The starting design is a helical minibinder of 67 residues, modelled against the ribose 1,5-bisphosphate phosphokinase PhnN from Burkholderiales.

Target sequence: MTTHVPDSERLIVVVGPSGAGKDSVLQAWRTLLPPAEAPAQVRRVITRPADPHGENHEPIDEPTFARMCLSNELAFWWSAHGLHYGVRRASLAPLAQGRWVVMNGSRGHLPQLRRRAPKAHVVEVTAPPEVLAQRLAGRGREDPDAVAARLARETPASEASLVVSNTGDVTEAAQVLHRWWESLN

Starting design: MSYAEELLSKLTEDQFEVFIDYYETGDDESFSLLFEAYAEDHGFEDSGIDIEEFIKALVEKAKEREK

Co-folded model of the target and the binder:
């Protein structure tokens, strides 16, 4: 039987609360790297419509997602907030070619990550709870106090290799990530 | 054998891991979605299929593997 994800020591999984700016930090990090050295960015499969203002994901419906799981097409799978998320095995192929790969993940999938890719690095992007509540409430959907209470219940993953605080300067956060990555060689 | 036992016997190792993972995380919605697709693939589209019997058989098989 084929085991878990090979060469996972070059896999970086980025987690953190909504509104922390994970995608912006990753985008800024890519601008610090020559194209030949930039990690391959995973395009996740998600069961929601395409969103030009968010992550560039592969939109898919639920029945197709279930069949991908059953056909062993996904290296990772999880759900959150009524949506299903997947990472295609093919998206991780650059690992076998000696390249770094970076993906968005979530705390809910970390136990699966530890089983399937035990050498992967977990990077948590955070911000102070009041900053996160302000950013999320500024989108006009939620009561800031309710958002702050929800965020206060969330804690960083205990196995994070790096915690990056994004206080608004995305370039500074990206440089922290970059220096940490350079320390791995 | 029951429909649940037949469905369990047809699981590949990768499929078994997916079902167990969703079961252990308590993600009942994803588990049900996956079970419905799996049962349909094997011709068991009838709502009379006992998902709870399938779950019990799945868990028992998982316990046997831990030994």

The binder sits on the target through its second and third helices. On helix 2, Asp14 hydrogen bonds to target Asn72 and Gln15 to the backbone of target Leu70, while Val18 and Tyr22 rest on target Trp77. Binder Glu17 and Asp21 reach target Arg116, Arg115 and Gln112. Asp27, in the connecting loop, and Ser30, on helix 3, hydrogen bond to the target's strands. Further along helix 3, Leu33, Leu34 and Tyr38 lie against the target helix that includes Glu62 through Leu70, and Glu40 and Asp41 pair with its Arg67.

All structures and effects here come from comparing computed models of the interface, and none is measured. Each variant is built on, and compared with, the best design so far, called the incumbent.

The first variant is p.Leu33His, at a leucine that lies against target Glu62, Ala66 and His84. Honestly, it looks like a step backward in the predictions. The binder is no longer placed with confidence, so no new contacts can be read. A polar ring may be a poor substitute for an aliphatic side chain beside the methyl group of Ala66.

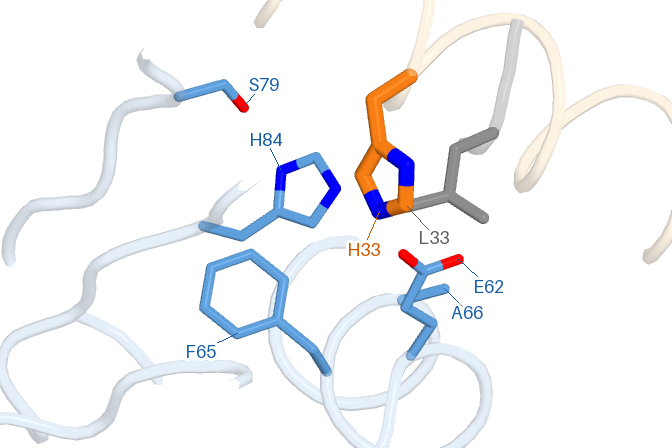
Close-up of p.Leu33His near target Glu62, Ala66 and His84, with the old side chain gray, the new one orange and target residues blue. These views use one predicted model apiece and draw its polar contacts as dashes; the discussion ignores those that don't recur across predictions.

In p.Gln15Met/p.Asp27Ser/p.Leu34Met/p.Glu40Ile, the replaced residues touch, respectively, target Leu70, Ser79, the Ala66, Cys69 and Leu70 patch, and Arg67. With these edits introduced, predicted affinity falls. The model settles on no reliable arrangement. Giving up several polar contacts together could be responsible, but no single edit can be blamed.

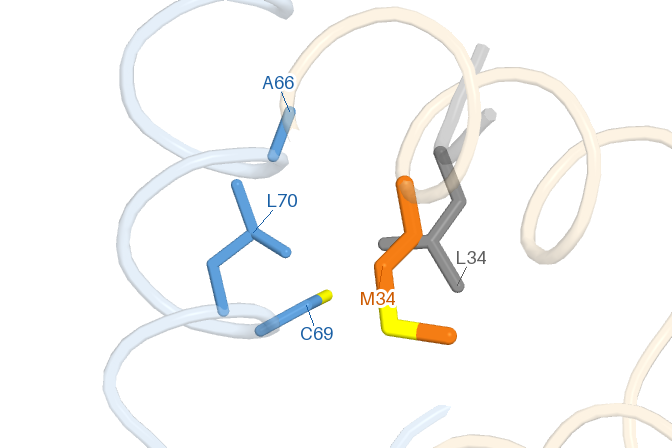
Close-up of p.Leu34Met with target Ala66, Cys69 and Leu70.

The variant p.Leu33Arg returns to the leucine beside target Glu62, Ala66 and His84. When it is modelled, the complex is greatly destabilized, and the binder's position becomes uncertain. Arginine could in principle pair with Glu62, but the result suggests that this site wants compact nonpolar packing more than a complementary charge.

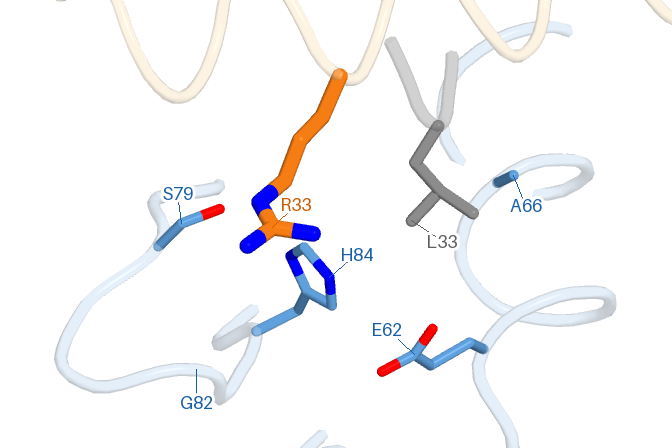
Close-up of p.Leu33Arg with target Glu62, Ala66 and His84.

Next, p.Glu40Tyr replaces a glutamate that forms a salt bridge with target Arg67. Following this edit, the target is predicted to be bound about as well as by the incumbent, which stays. The tyrosine finds no lasting partner, while binder Ala37 gains contact with target Ala66. The bridge appears dispensable, perhaps because binder Asp41 also serves Arg67.

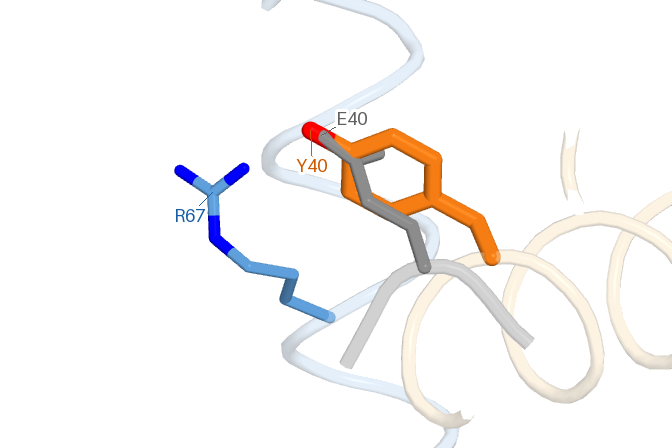
Close-up of p.Glu40Tyr with target Arg67.

The edit p.Tyr22Leu changes a ring that rests on target Trp77. Honestly, the model makes this one look like a setback. It yields no trustworthy placement, and the likely cost is the broad aromatic face that tyrosine offers to the tryptophan.

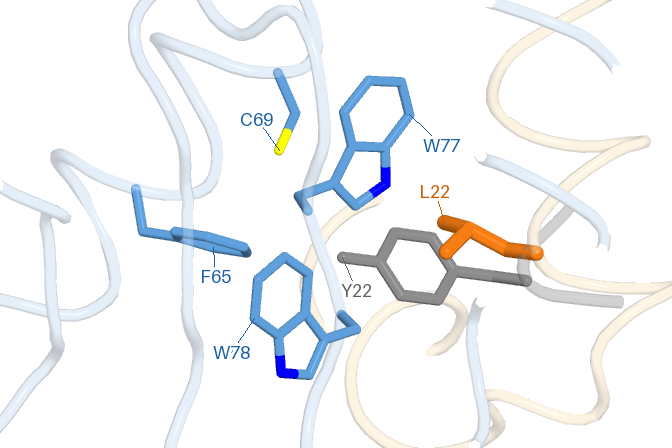
Close-up of p.Tyr22Leu with target Phe65, Cys69 and Trp77.

The variant p.Leu34Val shortens the side chain lying on target Ala66, Cys69 and Leu70. With valine introduced, predicted affinity rises sharply, and this becomes the incumbent. Valine touches the same residues, and binder Asp21 gains contact with target Trp77. The contacts change too little to explain so large a gain, though a shorter nonpolar side chain may let the helices seat more comfortably.

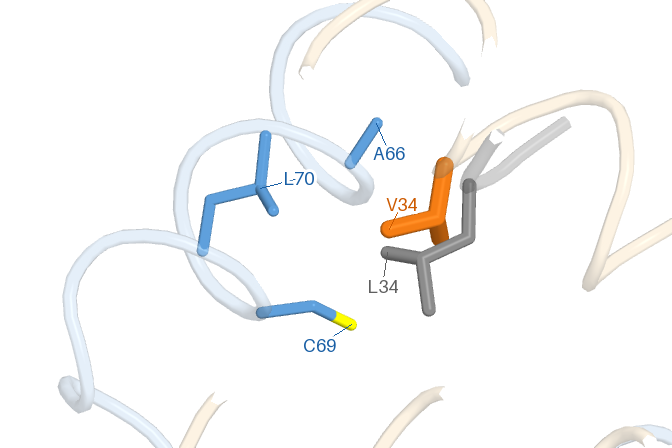
Close-up of p.Leu34Val with target Ala66, Cys69 and Leu70.

In p.Val18Glu, the old valine sits against target Cys69 and Trp77. When the edit is modelled, the complex is strongly destabilized. Glutamate keeps those neighbours, which probably means burying a charge in a nonpolar site. Around it, binder Asp21 takes over target Arg116 from Glu17, and binder Asp27 gains a bond to the backbone of target Ser79. Binder Phe19 loses target Leu70, and binder Ser30 loses Ser79.

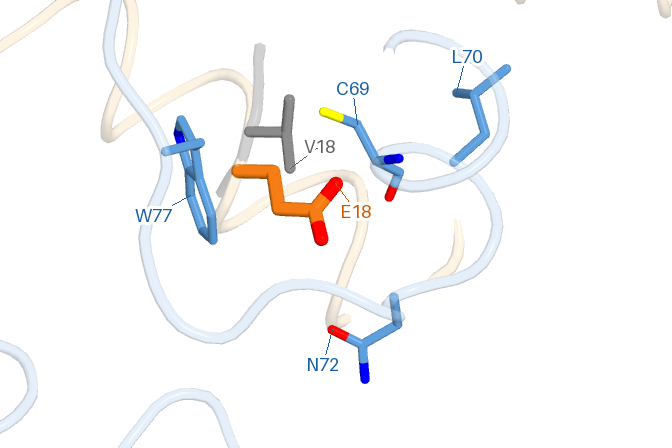
Close-up of p.Val18Glu with target Cys69, Leu70 and Trp77.

The combination p.Glu13Met/p.Gln15Leu/p.Phe19Met/p.Val34Ala replaces a glutamate that only grazes target Met1, along with residues that all touch target Leu70, the glutamine also bonding to its backbone. Following these edits, the target is expected to be bound far worse than by the incumbent. No dependable pose emerges. Disturbing Leu70 from several sides is a plausible cause, although the individual effects cannot be separated.

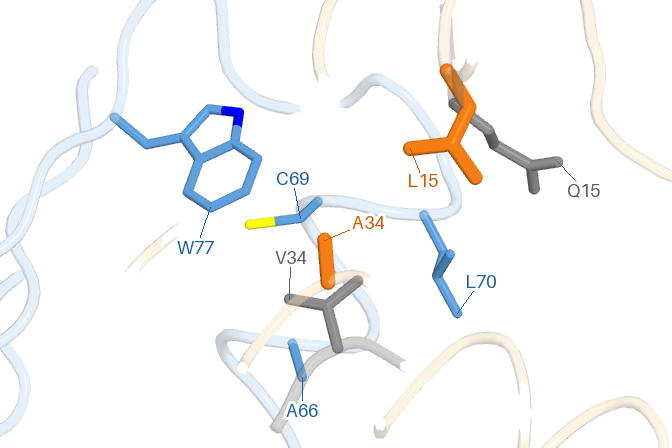
Close-up of p.Val34Ala and p.Gln15Leu with target Ala66, Cys69, Leu70 and Trp77.

In p.Glu13Leu/p.Val18Phe/p.Asp27Tyr/p.Leu33Tyr, the glutamate brushes target Met1, the valine meets Cys69 and Trp77, the aspartate bonds to Ser79, and the leucine lies by Glu62, Ala66 and His84. Honestly, this looks like a large step backward in the model, which cannot position the binder confidently. The added rings may overcrowd the interface, but which edit matters most is unknown.

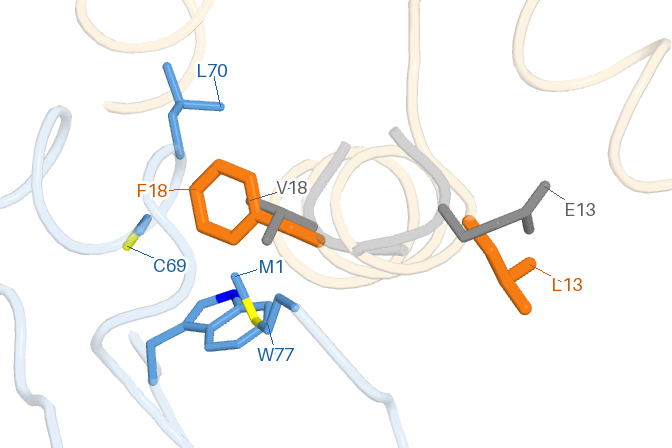
Close-up of p.Val18Phe and p.Glu13Leu with target Met1, Cys69, Leu70 and Trp77.

The edit p.Asp21Tyr replaces a residue that touches target Trp77, hydrogen bonds to Gln112 and forms a salt bridge with Arg115. With tyrosine introduced, computed affinity drops. The ring lies on target Trp77 and Trp78 but keeps neither polar link. Binder Ser30 also loses target His84, and binder Val34 loses target Cys69. Extra aromatic contact apparently does not repay the loss of an acid facing the target's arginines.

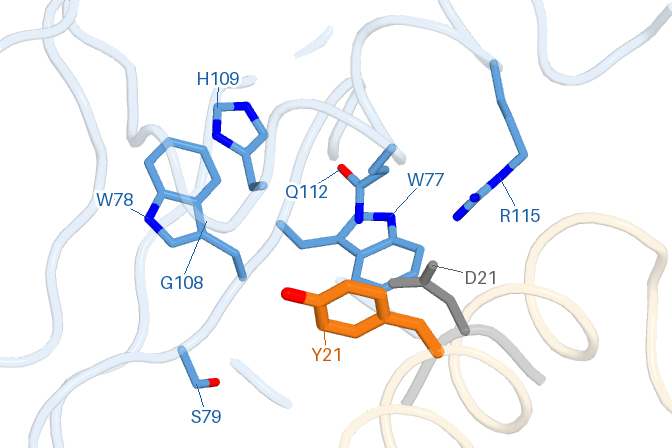
Close-up of p.Asp21Tyr with target Trp77, Trp78, Gln112 and Arg115.

The variant p.Leu33Ser puts a small side chain in place of the leucine against target Glu62, Ala66 and His84. When it is modelled, the complex is severely destabilized. Serine only skims Glu62 and Ala66, presumably leaving the site underfilled. Together with the histidine and arginine results, this points to a need for nonpolar bulk of about leucine's size.

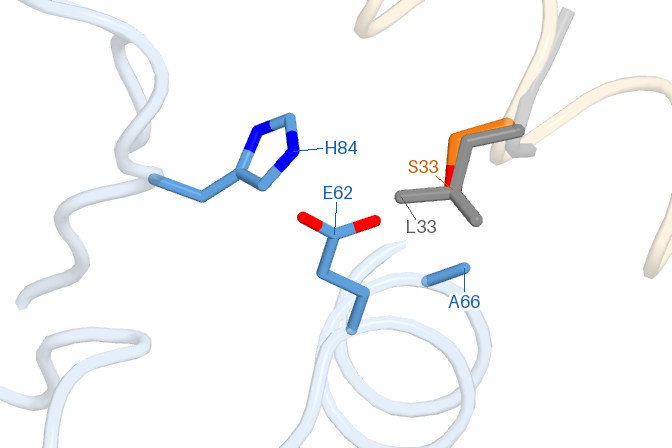
Close-up of p.Leu33Ser with target Glu62, Ala66 and His84.

Now p.Tyr22Leu is tried with Val34 in place, the tyrosine still resting on target Trp77. Following the edit, the target is predicted to be bound worse than by the incumbent. Leucine does reach Trp77, but binder Asp21 leaves that residue and displaces Glu17 at target Arg116. Binder Asp14 gains a bond to target Thr2, and binder Ser30 loses target Ser79. The same outcome in both backgrounds suggests that a ring suits this position better.

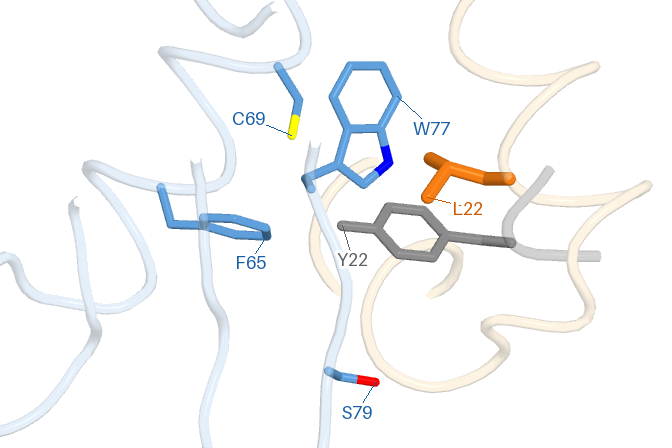
Close-up of p.Tyr22Leu with target Phe65, Cys69, Trp77 and Ser79.

The edit p.Ser30Ala removes a hydroxyl that hydrogen bonds to target Ser79 and His84. Honestly, it looks like an improvement in the predictions, and it becomes the incumbent. Alanine makes only glancing contact with those residues, and binder Leu33 loses His84, so the contacts do not explain the gain. Alanine favors helices more than serine does, and the hydrogen bonds may not have repaid the cost of taking the hydroxyl out of water.

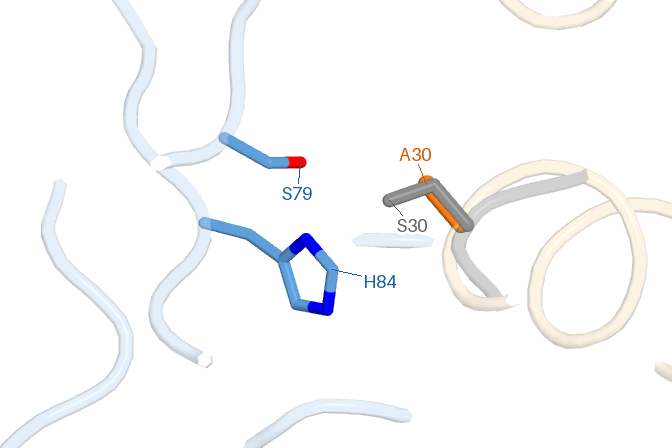
Close-up of p.Ser30Ala with target Ser79 and His84.

The variant p.Ile20Val trims a helix 2 residue that has no persistent contact with the target. With it introduced, predicted affinity holds about steady, and the incumbent stays. Valine likewise finds no partner, as fits a conservative change outside the contact surface.

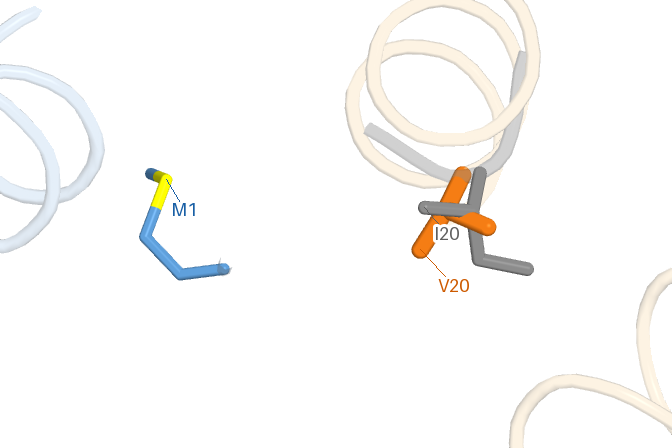
Close-up of p.Ile20Val with target Met1.

In p.Tyr3Lys/p.Phe16Leu/p.Tyr22Phe/p.Tyr38Phe, the first two residues make no regular contact with the target, while Tyr22 rests on target Trp77 and Tyr38 on target Leu70. When these edits are modelled, the complex is stabilized, and the whole set is carried forward. Lys3 and Leu16 stay out of contact, Phe38 keeps Leu70, and Phe22 now touches target Phe65 and Cys69 as well as Trp77. Binder Thr25 gains target Gln112, and binder Glu29 and Leu33 gain target His84. Binder Phe19 loses target Leu70, and Leu33 loses target Ala66. A ring without a hydroxyl may nestle further into the nonpolar patch, but the credit belongs to the set.

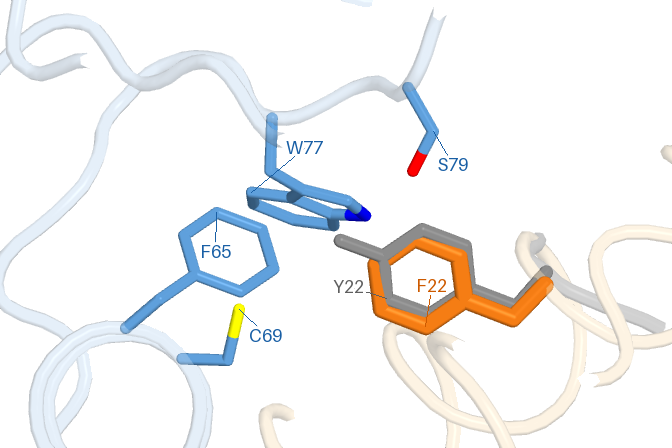
Close-up of p.Tyr22Phe with target Phe65, Cys69 and Trp77.

The variant p.Asp14Ser/p.Phe22Tyr/p.Thr25Ala/p.Ile55Lys replaces the aspartate bonded to target Asn72, the ring against Phe65, Cys69 and Trp77, the threonine on Gln112, and a helix 4 isoleucine with no regular target contact. Following these edits, the target is expected to be bound about as well as by the incumbent, which is kept. Ser14 touches Asn72 without the hydrogen bond, Tyr22 reaches only Trp77, Ala25 hardly meets Gln112, and Lys55 stays out of contact. Binder Glu17 gains target Thr3, and binder Leu33 trades target His84 for Ala66. Restoring tyrosine at no net cost argues against crediting the previous gain to Phe22 alone, although the accompanying edits could mask an effect.

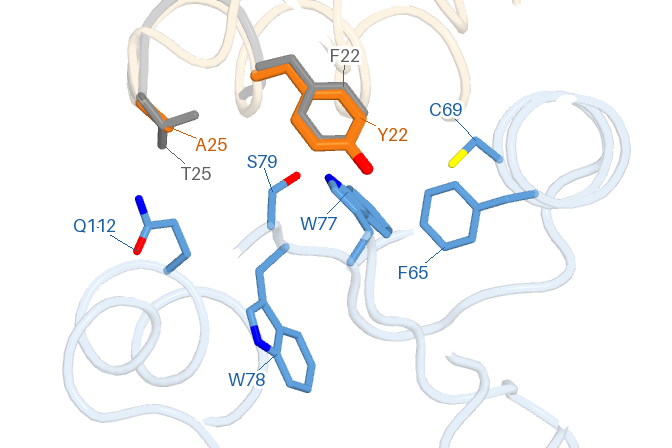
Close-up of p.Phe22Tyr and p.Thr25Ala with target Phe65, Cys69, Trp77 and Gln112.

The edit p.Glu13Asp shortens an acid that just brushes target Met1. Honestly, the prediction looks like a wash, and the incumbent stands. Aspartate has no lasting target contact, so that light touch probably contributes little.

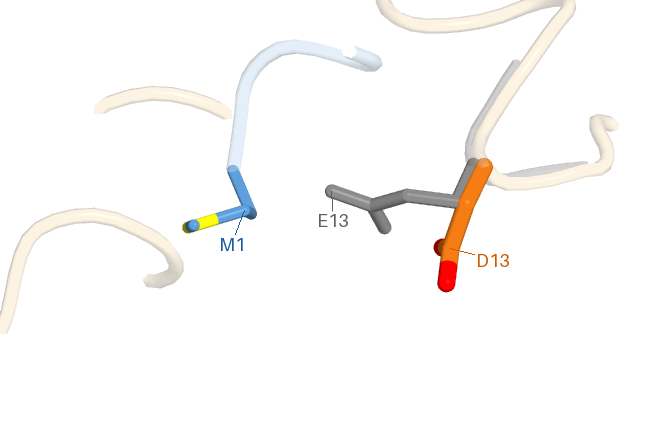
Close-up of p.Glu13Asp with target Met1.

The best design overall is p.Tyr3Lys/p.Phe16Leu/p.Tyr22Phe/p.Ser30Ala/p.Leu34Val/p.Tyr38Phe. Its interface is modelled with confidence, and it is predicted to bind far better than the starting design.

Final design: MSKAEELLSKLTEDQLEVFIDFYETGDDEAFSLVFEAFAEDHGFEDSGIDIEEFIKALVEKAKEREK

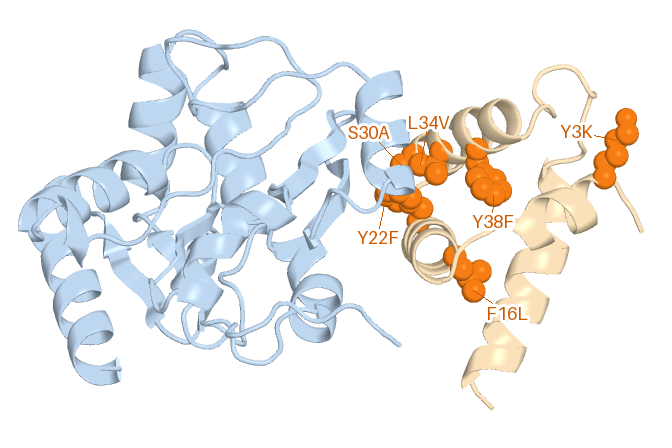
The whole final complex, with the target pale blue, the binder pale orange and the side chains that differ from the start as orange spheres.

For this target, the predictions favor a closely fitted nonpolar core over target Phe65, Ala66, Cys69, Leu70 and Trp77. On the binder, that means valine at 18, an aromatic ring at 22, and valine in preference to leucine at 34, the edit with the largest predicted gain. Leucine is favored at 33, beside target Glu62 and His84, and alanine over serine at 30. Phenylalanine at 38 covers target Leu70, though it is never tested alone.

Around that core, the models favor an acid at binder position 21, which in the final design joins Glu17 in pairing with target Arg116. Binder Gln15 and Asp27 keep their hydrogen bonds to the backbone of target Leu70 and to Ser79, but their separate worth is untested. Binder positions 13, 20 and 40 tolerate the single edits tried. The predictions argue against a charge at 18, tyrosine at 21, leucine at 22, and a polar or charged side chain at 33.